Nanobody variants against a plasmid-related protein

The site on this plasmid-related protein posed a problem of mixed chemistry. A loop bearing proline and leucine lay beside strands with aliphatic and aromatic side chains, among arginines and acidic helix residues. A binder had to cover the nonpolar surface while leaving charges and backbone groups with either water or a hydrogen-bonding partner.

Target sequence: MTMEDTLLQRFGPLLSIAQLASVLHRSPDGLRISLRATNEWSQRINKARLKIGRRVYFRTSQIAKALSDESLY

Starting nanobody (VHH): DVQLVESGGGLVQPGGSLRLSCAASGFTSSIVSMGWFRQAPGKEREFIGSIIEAIGVAFYAVSEKGRFTISRDNSKNTLYLQMNSLRPEDTAVYYCAAQSTEPGDTLKNYWGQGTLVTVSS

Residues are numbered sequentially along each chain, without an antibody numbering scheme. All structures, and all gains, losses and ties, were computed rather than measured. Each round was compared with the working design, the best variant up to that point.

In round 1, with Gln99Arg in CDR3, the predicted association with the target deteriorated. Gln99 had hydrogen-bonded to the backbone of target Phe11 and Leu14 while resting against Gly12, Pro13 and Leu14. The arginine variant could not be placed reliably. A neutral amide can both donate and accept hydrogen bonds, which probably suited this loop better than a longer, charged donor.

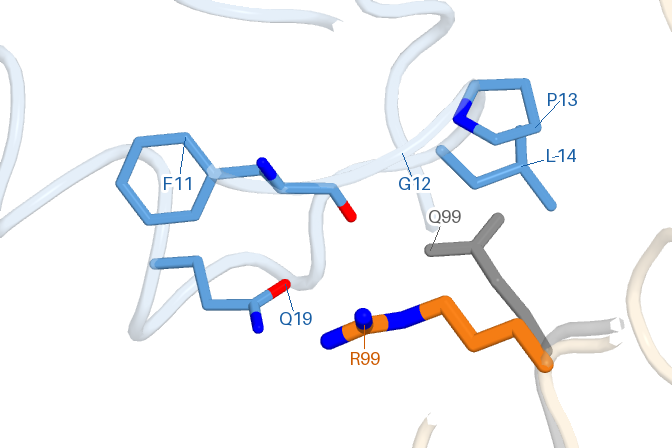
Gln99Arg laid onto the earlier pose by target Phe11 through Leu14, with the old side chain gray, the new one orange and target residues blue. Dashes in these pictures mark polar contacts in a single prediction; the text counts only contacts that most of the models share.

In round 2, the Ile52Met+Ile55Leu variant's predicted affinity decreased. In CDR2, binder Ile52 had touched target Leu14 and Leu50, whereas Ile55 had no consistent partner. That made position 52 the likelier cause, but the mutations were not separated and no dependable binding geometry emerged.

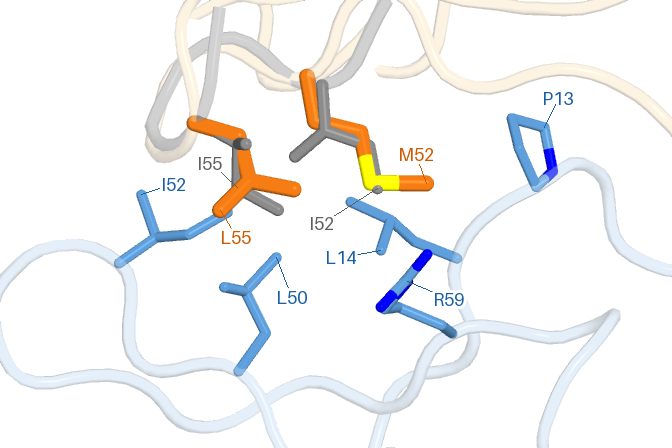
Ile52Met+Ile55Leu near target Pro13, Leu14, Leu50, Ile52 and Arg59.

When round 3 put Gln99Met+Asp105Gln into the binder, computed affinity fell. Methionine could not reproduce the amide hydrogen bonds of Gln99, while Asp105 had bonded to target Ser16 through its backbone, which glutamine could in principle also do. With the variant's placement uncertain, neither mutation could be blamed alone.

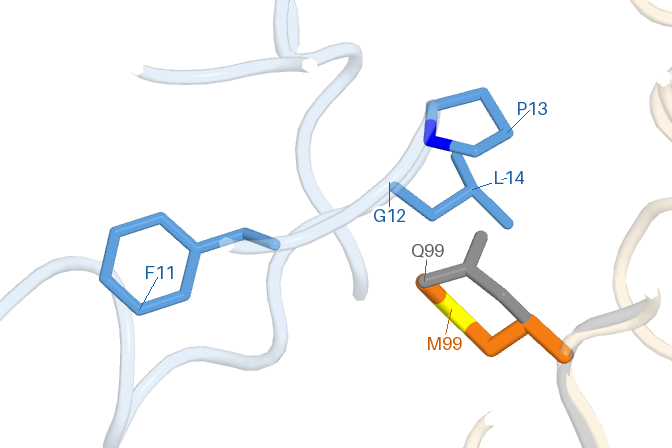
Gln99Met laid onto the earlier pose beside target Phe11, Gly12, Pro13 and Leu14.

The Thr101Val variant of round 4 was predicted to bind more strongly. Thr101 in CDR3 had only grazed target Tyr57, whereas valine packed against Arg55. Exchanging a hydroxyl for a methyl plausibly suited the aliphatic stem of that arginine. Elsewhere, binder Phe37, Ile52 and Ile55 gained contacts with target Gln9, Pro13 and Arg59, respectively, although binder Phe47 left Pro13 and Asp105 lost its bond to Ser16. This variant became the working design.

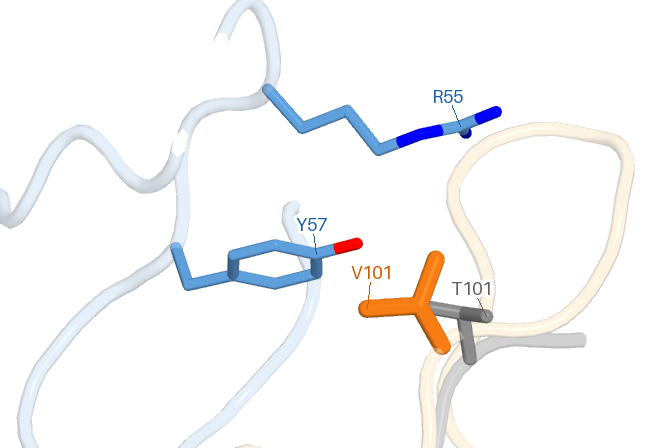
Thr101Val beside target Arg55 and Tyr57.

With Val32Ile in CDR1, in round 5, the modelled association deteriorated sharply. Isoleucine kept the valine's contacts with target Leu14 and Ile52 and added Tyr57. Other contacts appeared too, but binder Phe37, Ile52 and Ile55 came away from target Gln9, Pro13 and Leu50, respectively. The extra carbon may have disturbed the surrounding fit, though the contacts did not explain so large a loss.

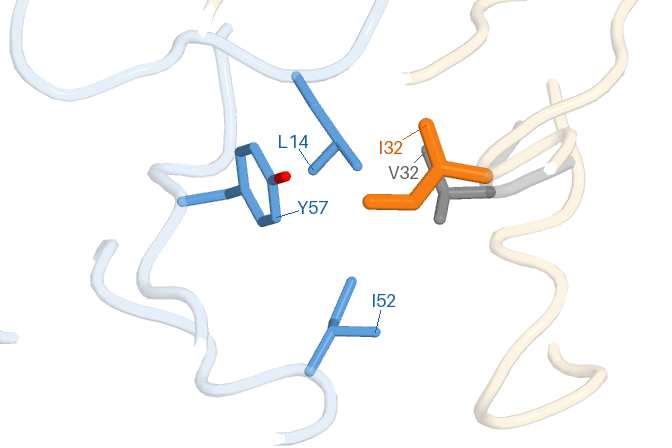
Val32Ile among target Leu14, Ile52 and Tyr57.

In round 6, the Ile52Tyr variant's computed affinity decreased greatly. Binder Ile52 had lain against target Pro13 and Leu14, and the tyrosine variant had no trustworthy placement. A broad phenol ring was probably too bulky for that space.

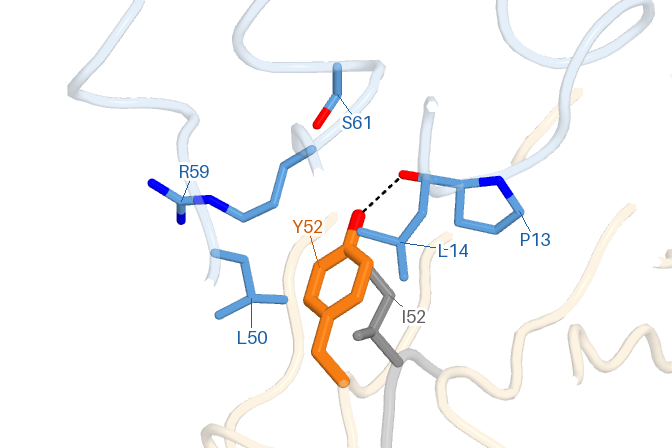
Ile52Tyr near target Pro13, Leu14, Leu50 and Arg59.

Putting Ser50Arg into CDR2 in round 7 made predicted affinity fall steeply. The small serine had sat directly against target Pro13. No convincing complex emerged with arginine, suggesting that there was little room there for a long, charged side chain.

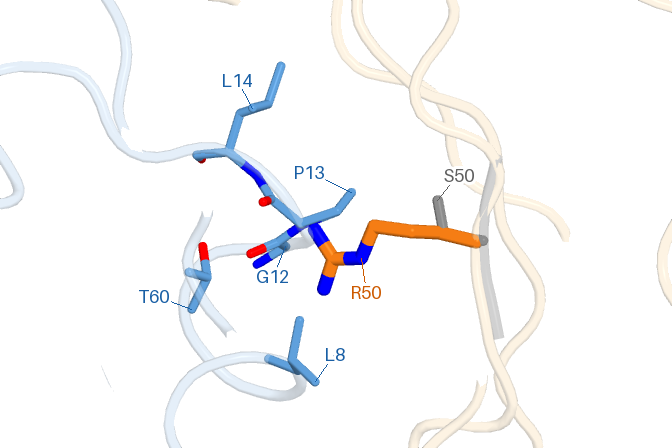
Ser50Arg laid onto the earlier pose near target Leu8, Gly12, Pro13 and Leu14.

The Val101Ser variant of round 8 was expected to bind much less strongly. Where valine had packed against target Arg55, serine only brushed Arg55 and Tyr57. Neighbouring contacts rearranged, with binder Phe37 losing target Gln9 and binder Ile52 losing Pro13. Serine probably offered too little nonpolar surface, lacking the branch that valine and threonine share.

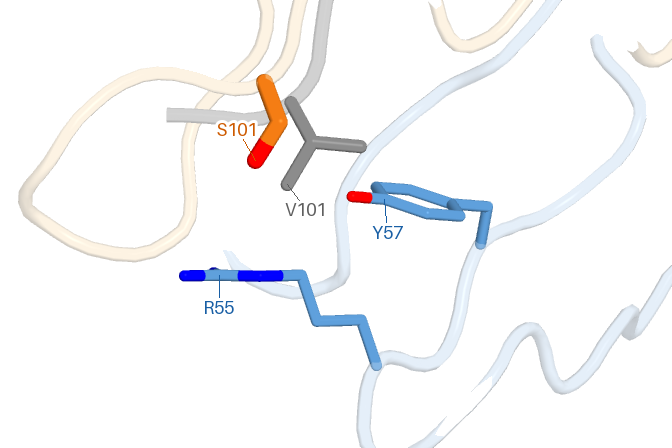
Val101Ser beside target Arg55 and Tyr57.

In round 9, with Asp105Pro in CDR3, the predicted association weakened. In the working design, Asp105 lay against target Arg55 and formed a salt bridge with it. Proline instead made a backbone hydrogen bond to target Ser16, and binder Leu107 lost touch with target Leu15. The new bond apparently did not repay the loss of the charge pair.

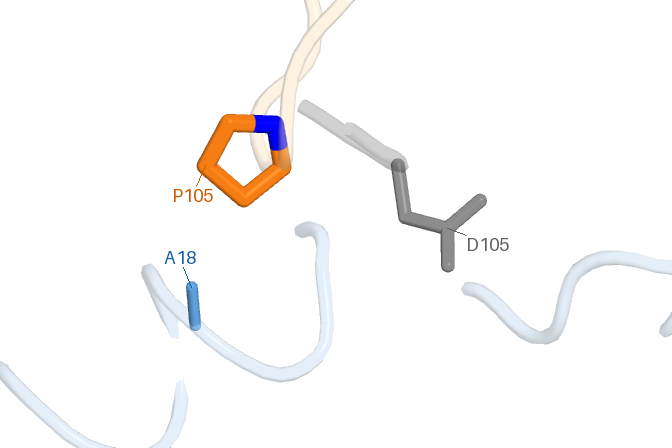
Asp105Pro near target Ala18, with the old binder laid onto the new pose.

In round 10, the Leu107Ile variant's modelled affinity increased. Both isomers at this CDR3 position touched target Leu14, Leu15 and Tyr57, and binder Asn109 lost its hydrogen bond to the backbone of target Phe11, so the contacts did not account for the gain. Branching closer to the backbone may have fitted the patch better. Ile107 joined Val101 in the working design.

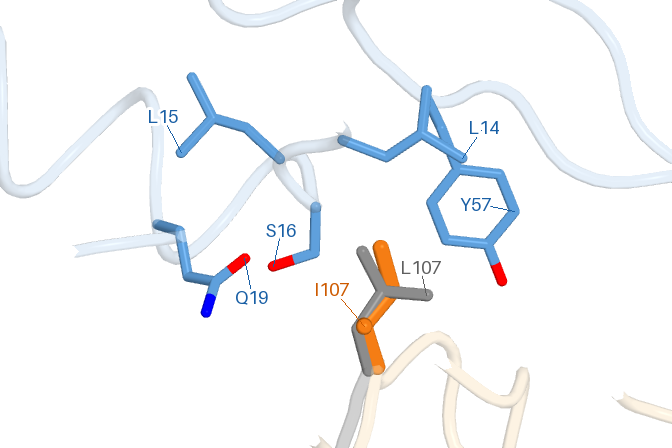
Leu107Ile among target Leu14, Leu15, Ser16, Gln19 and Tyr57.

When Ile52Asn entered the binder in round 11, predicted affinity fell a long way, and the binding geometry became uncertain. Asparagine is close to isoleucine in size, but its amide was presumably a poor partner for the hydrocarbon of target Pro13 and Leu14, which isoleucine had covered.

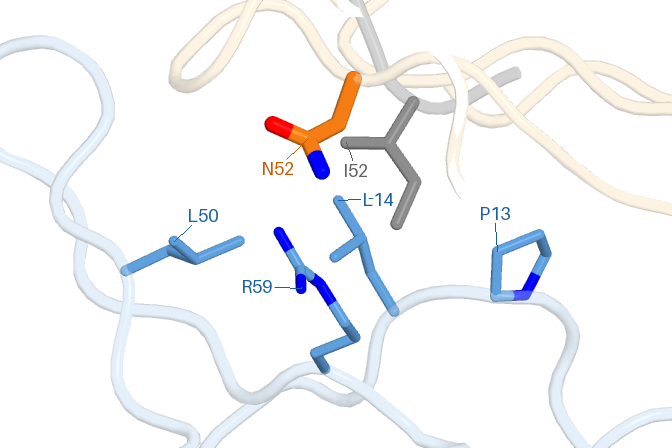
Ile52Asn near target Pro13, Leu14, Leu50 and Arg59.

The Asp105Val variant of round 12 was predicted to bind far less strongly. It could not be positioned with confidence, and valine had no means of keeping the salt bridge to target Arg55. Together with the proline result, this suggested that an acidic side chain was useful here.

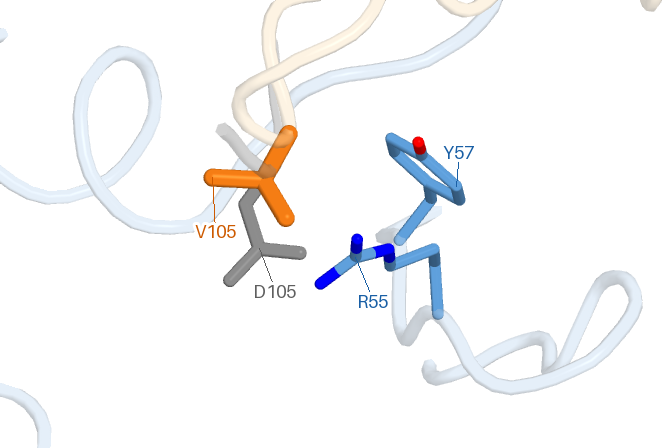
Asp105Val beside target Arg55 and Tyr57.

With Gln99Arg, tried again in round 13 on the newer working design, the computed association deteriorated severely. Glutamine had still been bonded to the backbone of target Phe11 and Leu14, and arginine again gave no settled complex. The intervening changes in CDR3 had apparently done nothing to accommodate it.

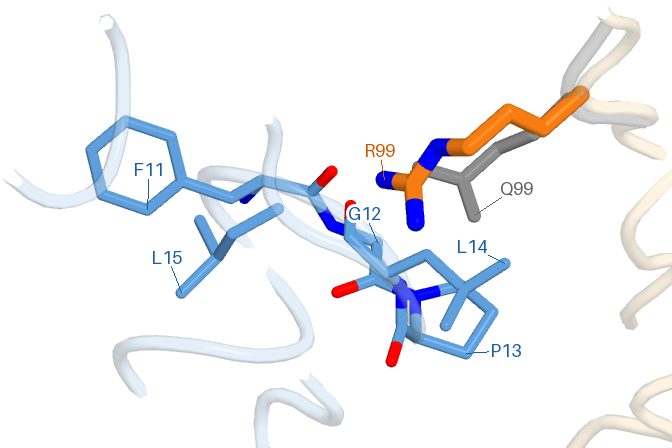
Gln99Arg laid onto the earlier pose along target Phe11 through Leu15.

In round 14, the Ile52Leu variant's predicted affinity decreased sharply. The packing of binder Ile52 against target Pro13 and Leu14 gave way to an unreliable model. Because leucine matches isoleucine in size and is similarly nonpolar, the result pointed to a requirement for shape as well.

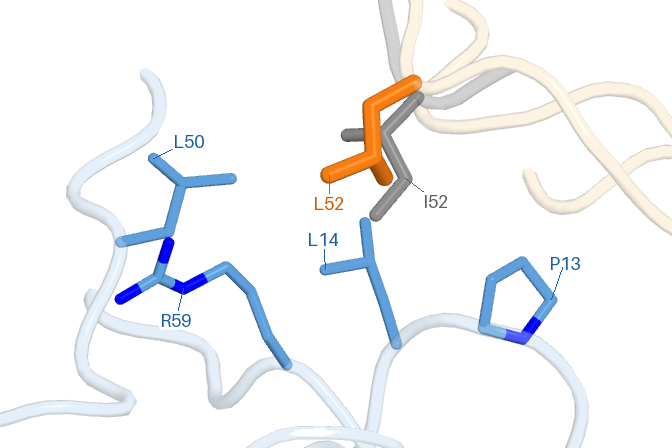
Ile52Leu laid onto the earlier pose near target Pro13, Leu14, Leu50 and Arg59.

When round 15 introduced Ile107Pro, modelled affinity dropped steeply. Ile107 had covered target Leu14, Leu15 and Tyr57, and the variant found no dependable position. Proline has less reach and restricts the backbone, either of which could have spoiled this part of CDR3.

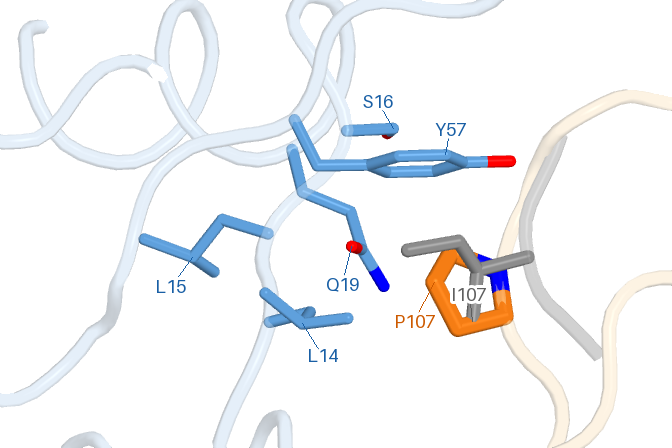
Ile107Pro among target Leu14, Leu15, Ser16, Gln19 and Tyr57.

The Val32Tyr+Gln99Trp variant of round 16 was expected to bind much more weakly. Tyr32, replacing a valine that had touched target Leu14 and Ile52, took over the glutamine's hydrogen bonds to the Phe11 and Leu14 backbone. Trp99 bonded to the backbone of target Leu8 instead. The binder shifted, with its Ala54 leaving target Leu50 and its Phe59 leaving Leu8 and Pro13. The larger rings together seemed to satisfy the loop at the expense of nearby packing.

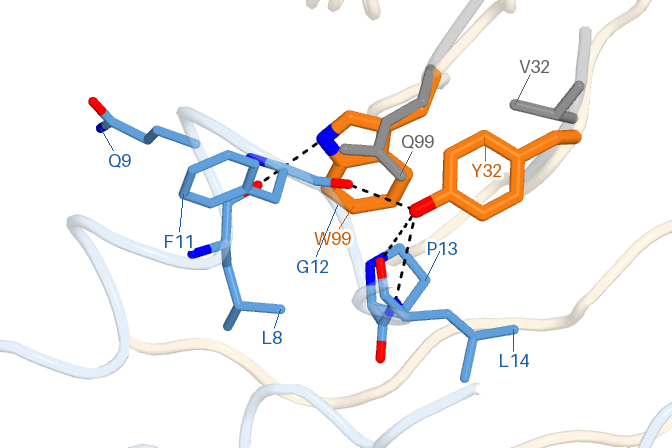
Val32Tyr+Gln99Trp near target Leu8, Phe11, Pro13 and Leu14, with the old binder laid onto the new pose.

In round 17, with Val101Thr+Thr106Asn in CDR3, the predicted association improved. Val101, which by then rested on target Tyr57, reverted to a threonine that touched both Arg55 and Tyr57. Thr106 had scarcely reached Tyr57, whereas Asn106 hydrogen-bonded to it through its own backbone. Binder Ala54 gained target Ile52, and Ile107 lost target Leu15. Since valine had beaten threonine earlier, the preference at 101 may have depended on loop conformation, but neither mutation was tested alone in this background. Both were carried forward.

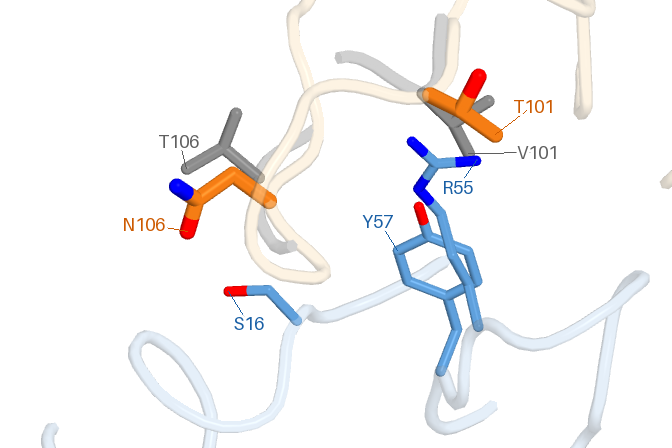
Val101Thr+Thr106Asn beside target Ser16, Arg55 and Tyr57.

In round 18, the Ile52Gly variant's computed affinity decreased greatly. Without a side chain, the position lost its hold on target Pro13 and Leu14, and binder Phe59 moved from target Leu8 and Pro13 to Ser61. The isoleucine therefore seemed to support neighbouring packing as well as its own.

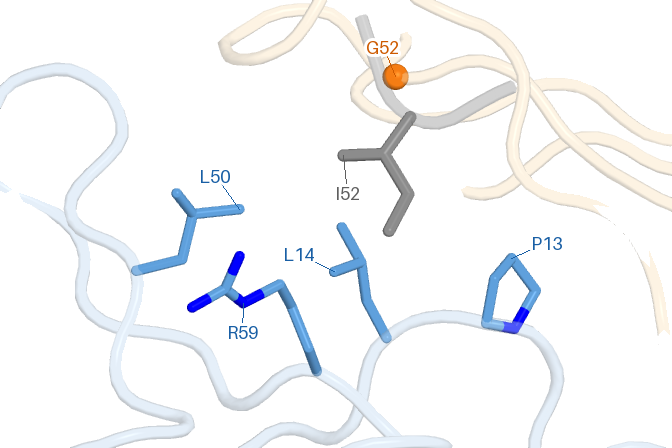
Ile52Gly near target Pro13, Leu14, Leu50 and Arg59.

When Phe59Tyr was put into CDR2 in round 19, predicted affinity roughly held. Phenylalanine had lain against target Leu8 and Pro13, while tyrosine hydrogen-bonded to Glu4 and touched Ser61. The polar contact appeared to offset the lost packing, and the working design kept Phe59.

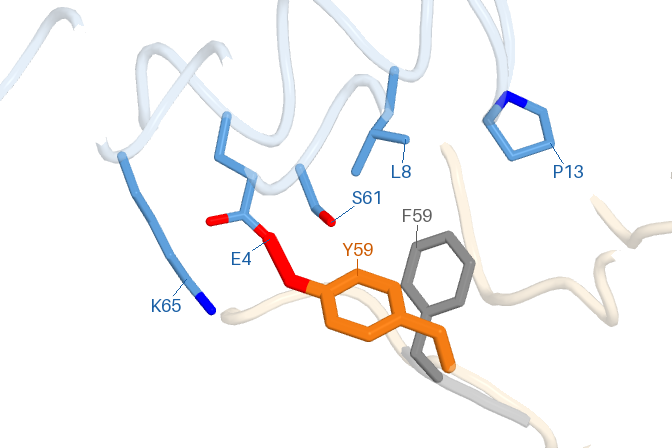
Phe59Tyr among target Glu4, Leu8, Pro13 and Ser61.

The best design overall came from round 17 and differed from the start by Thr106Asn+Leu107Ile, position 101 having returned to threonine. It was predicted to bind far better than the starting nanobody, with moderate confidence in the modelled interface.

Final sequence: DVQLVESGGGLVQPGGSLRLSCAASGFTSSIVSMGWFRQAPGKEREFIGSIIEAIGVAFYAVSEKGRFTISRDNSKNTLYLQMNSLRPEDTAVYYCAAQSTEPGDNIKNYWGQGTLVTVSS

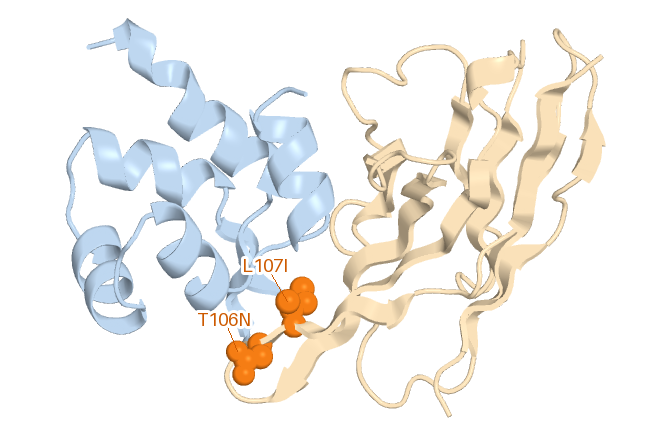
The whole final complex, with the target pale blue, the binder pale orange and the side chains that differ from the start as orange spheres.

The predictions favored a binder fitted closely around target Pro13 and Leu14. That meant a glutamine at binder position 99 to bond with the loop backbone, a compact valine at 32, a small serine at 50, and isoleucine at 52, where even leucine fared badly. Position 59 accepted either phenylalanine or tyrosine.

Toward target Arg55 and Tyr57, they favored a branched side chain at binder position 101, aspartate at 105 and isoleucine at 107, with Thr101 and Asn106 the best pairing tried. They argued against added bulk at 32, arginine at 50 or 99, serine at 101, removal of the acid at 105, and proline at 105 or 107. New contacts were no guarantee of a predicted gain, especially when the packing around target Pro13 loosened in exchange.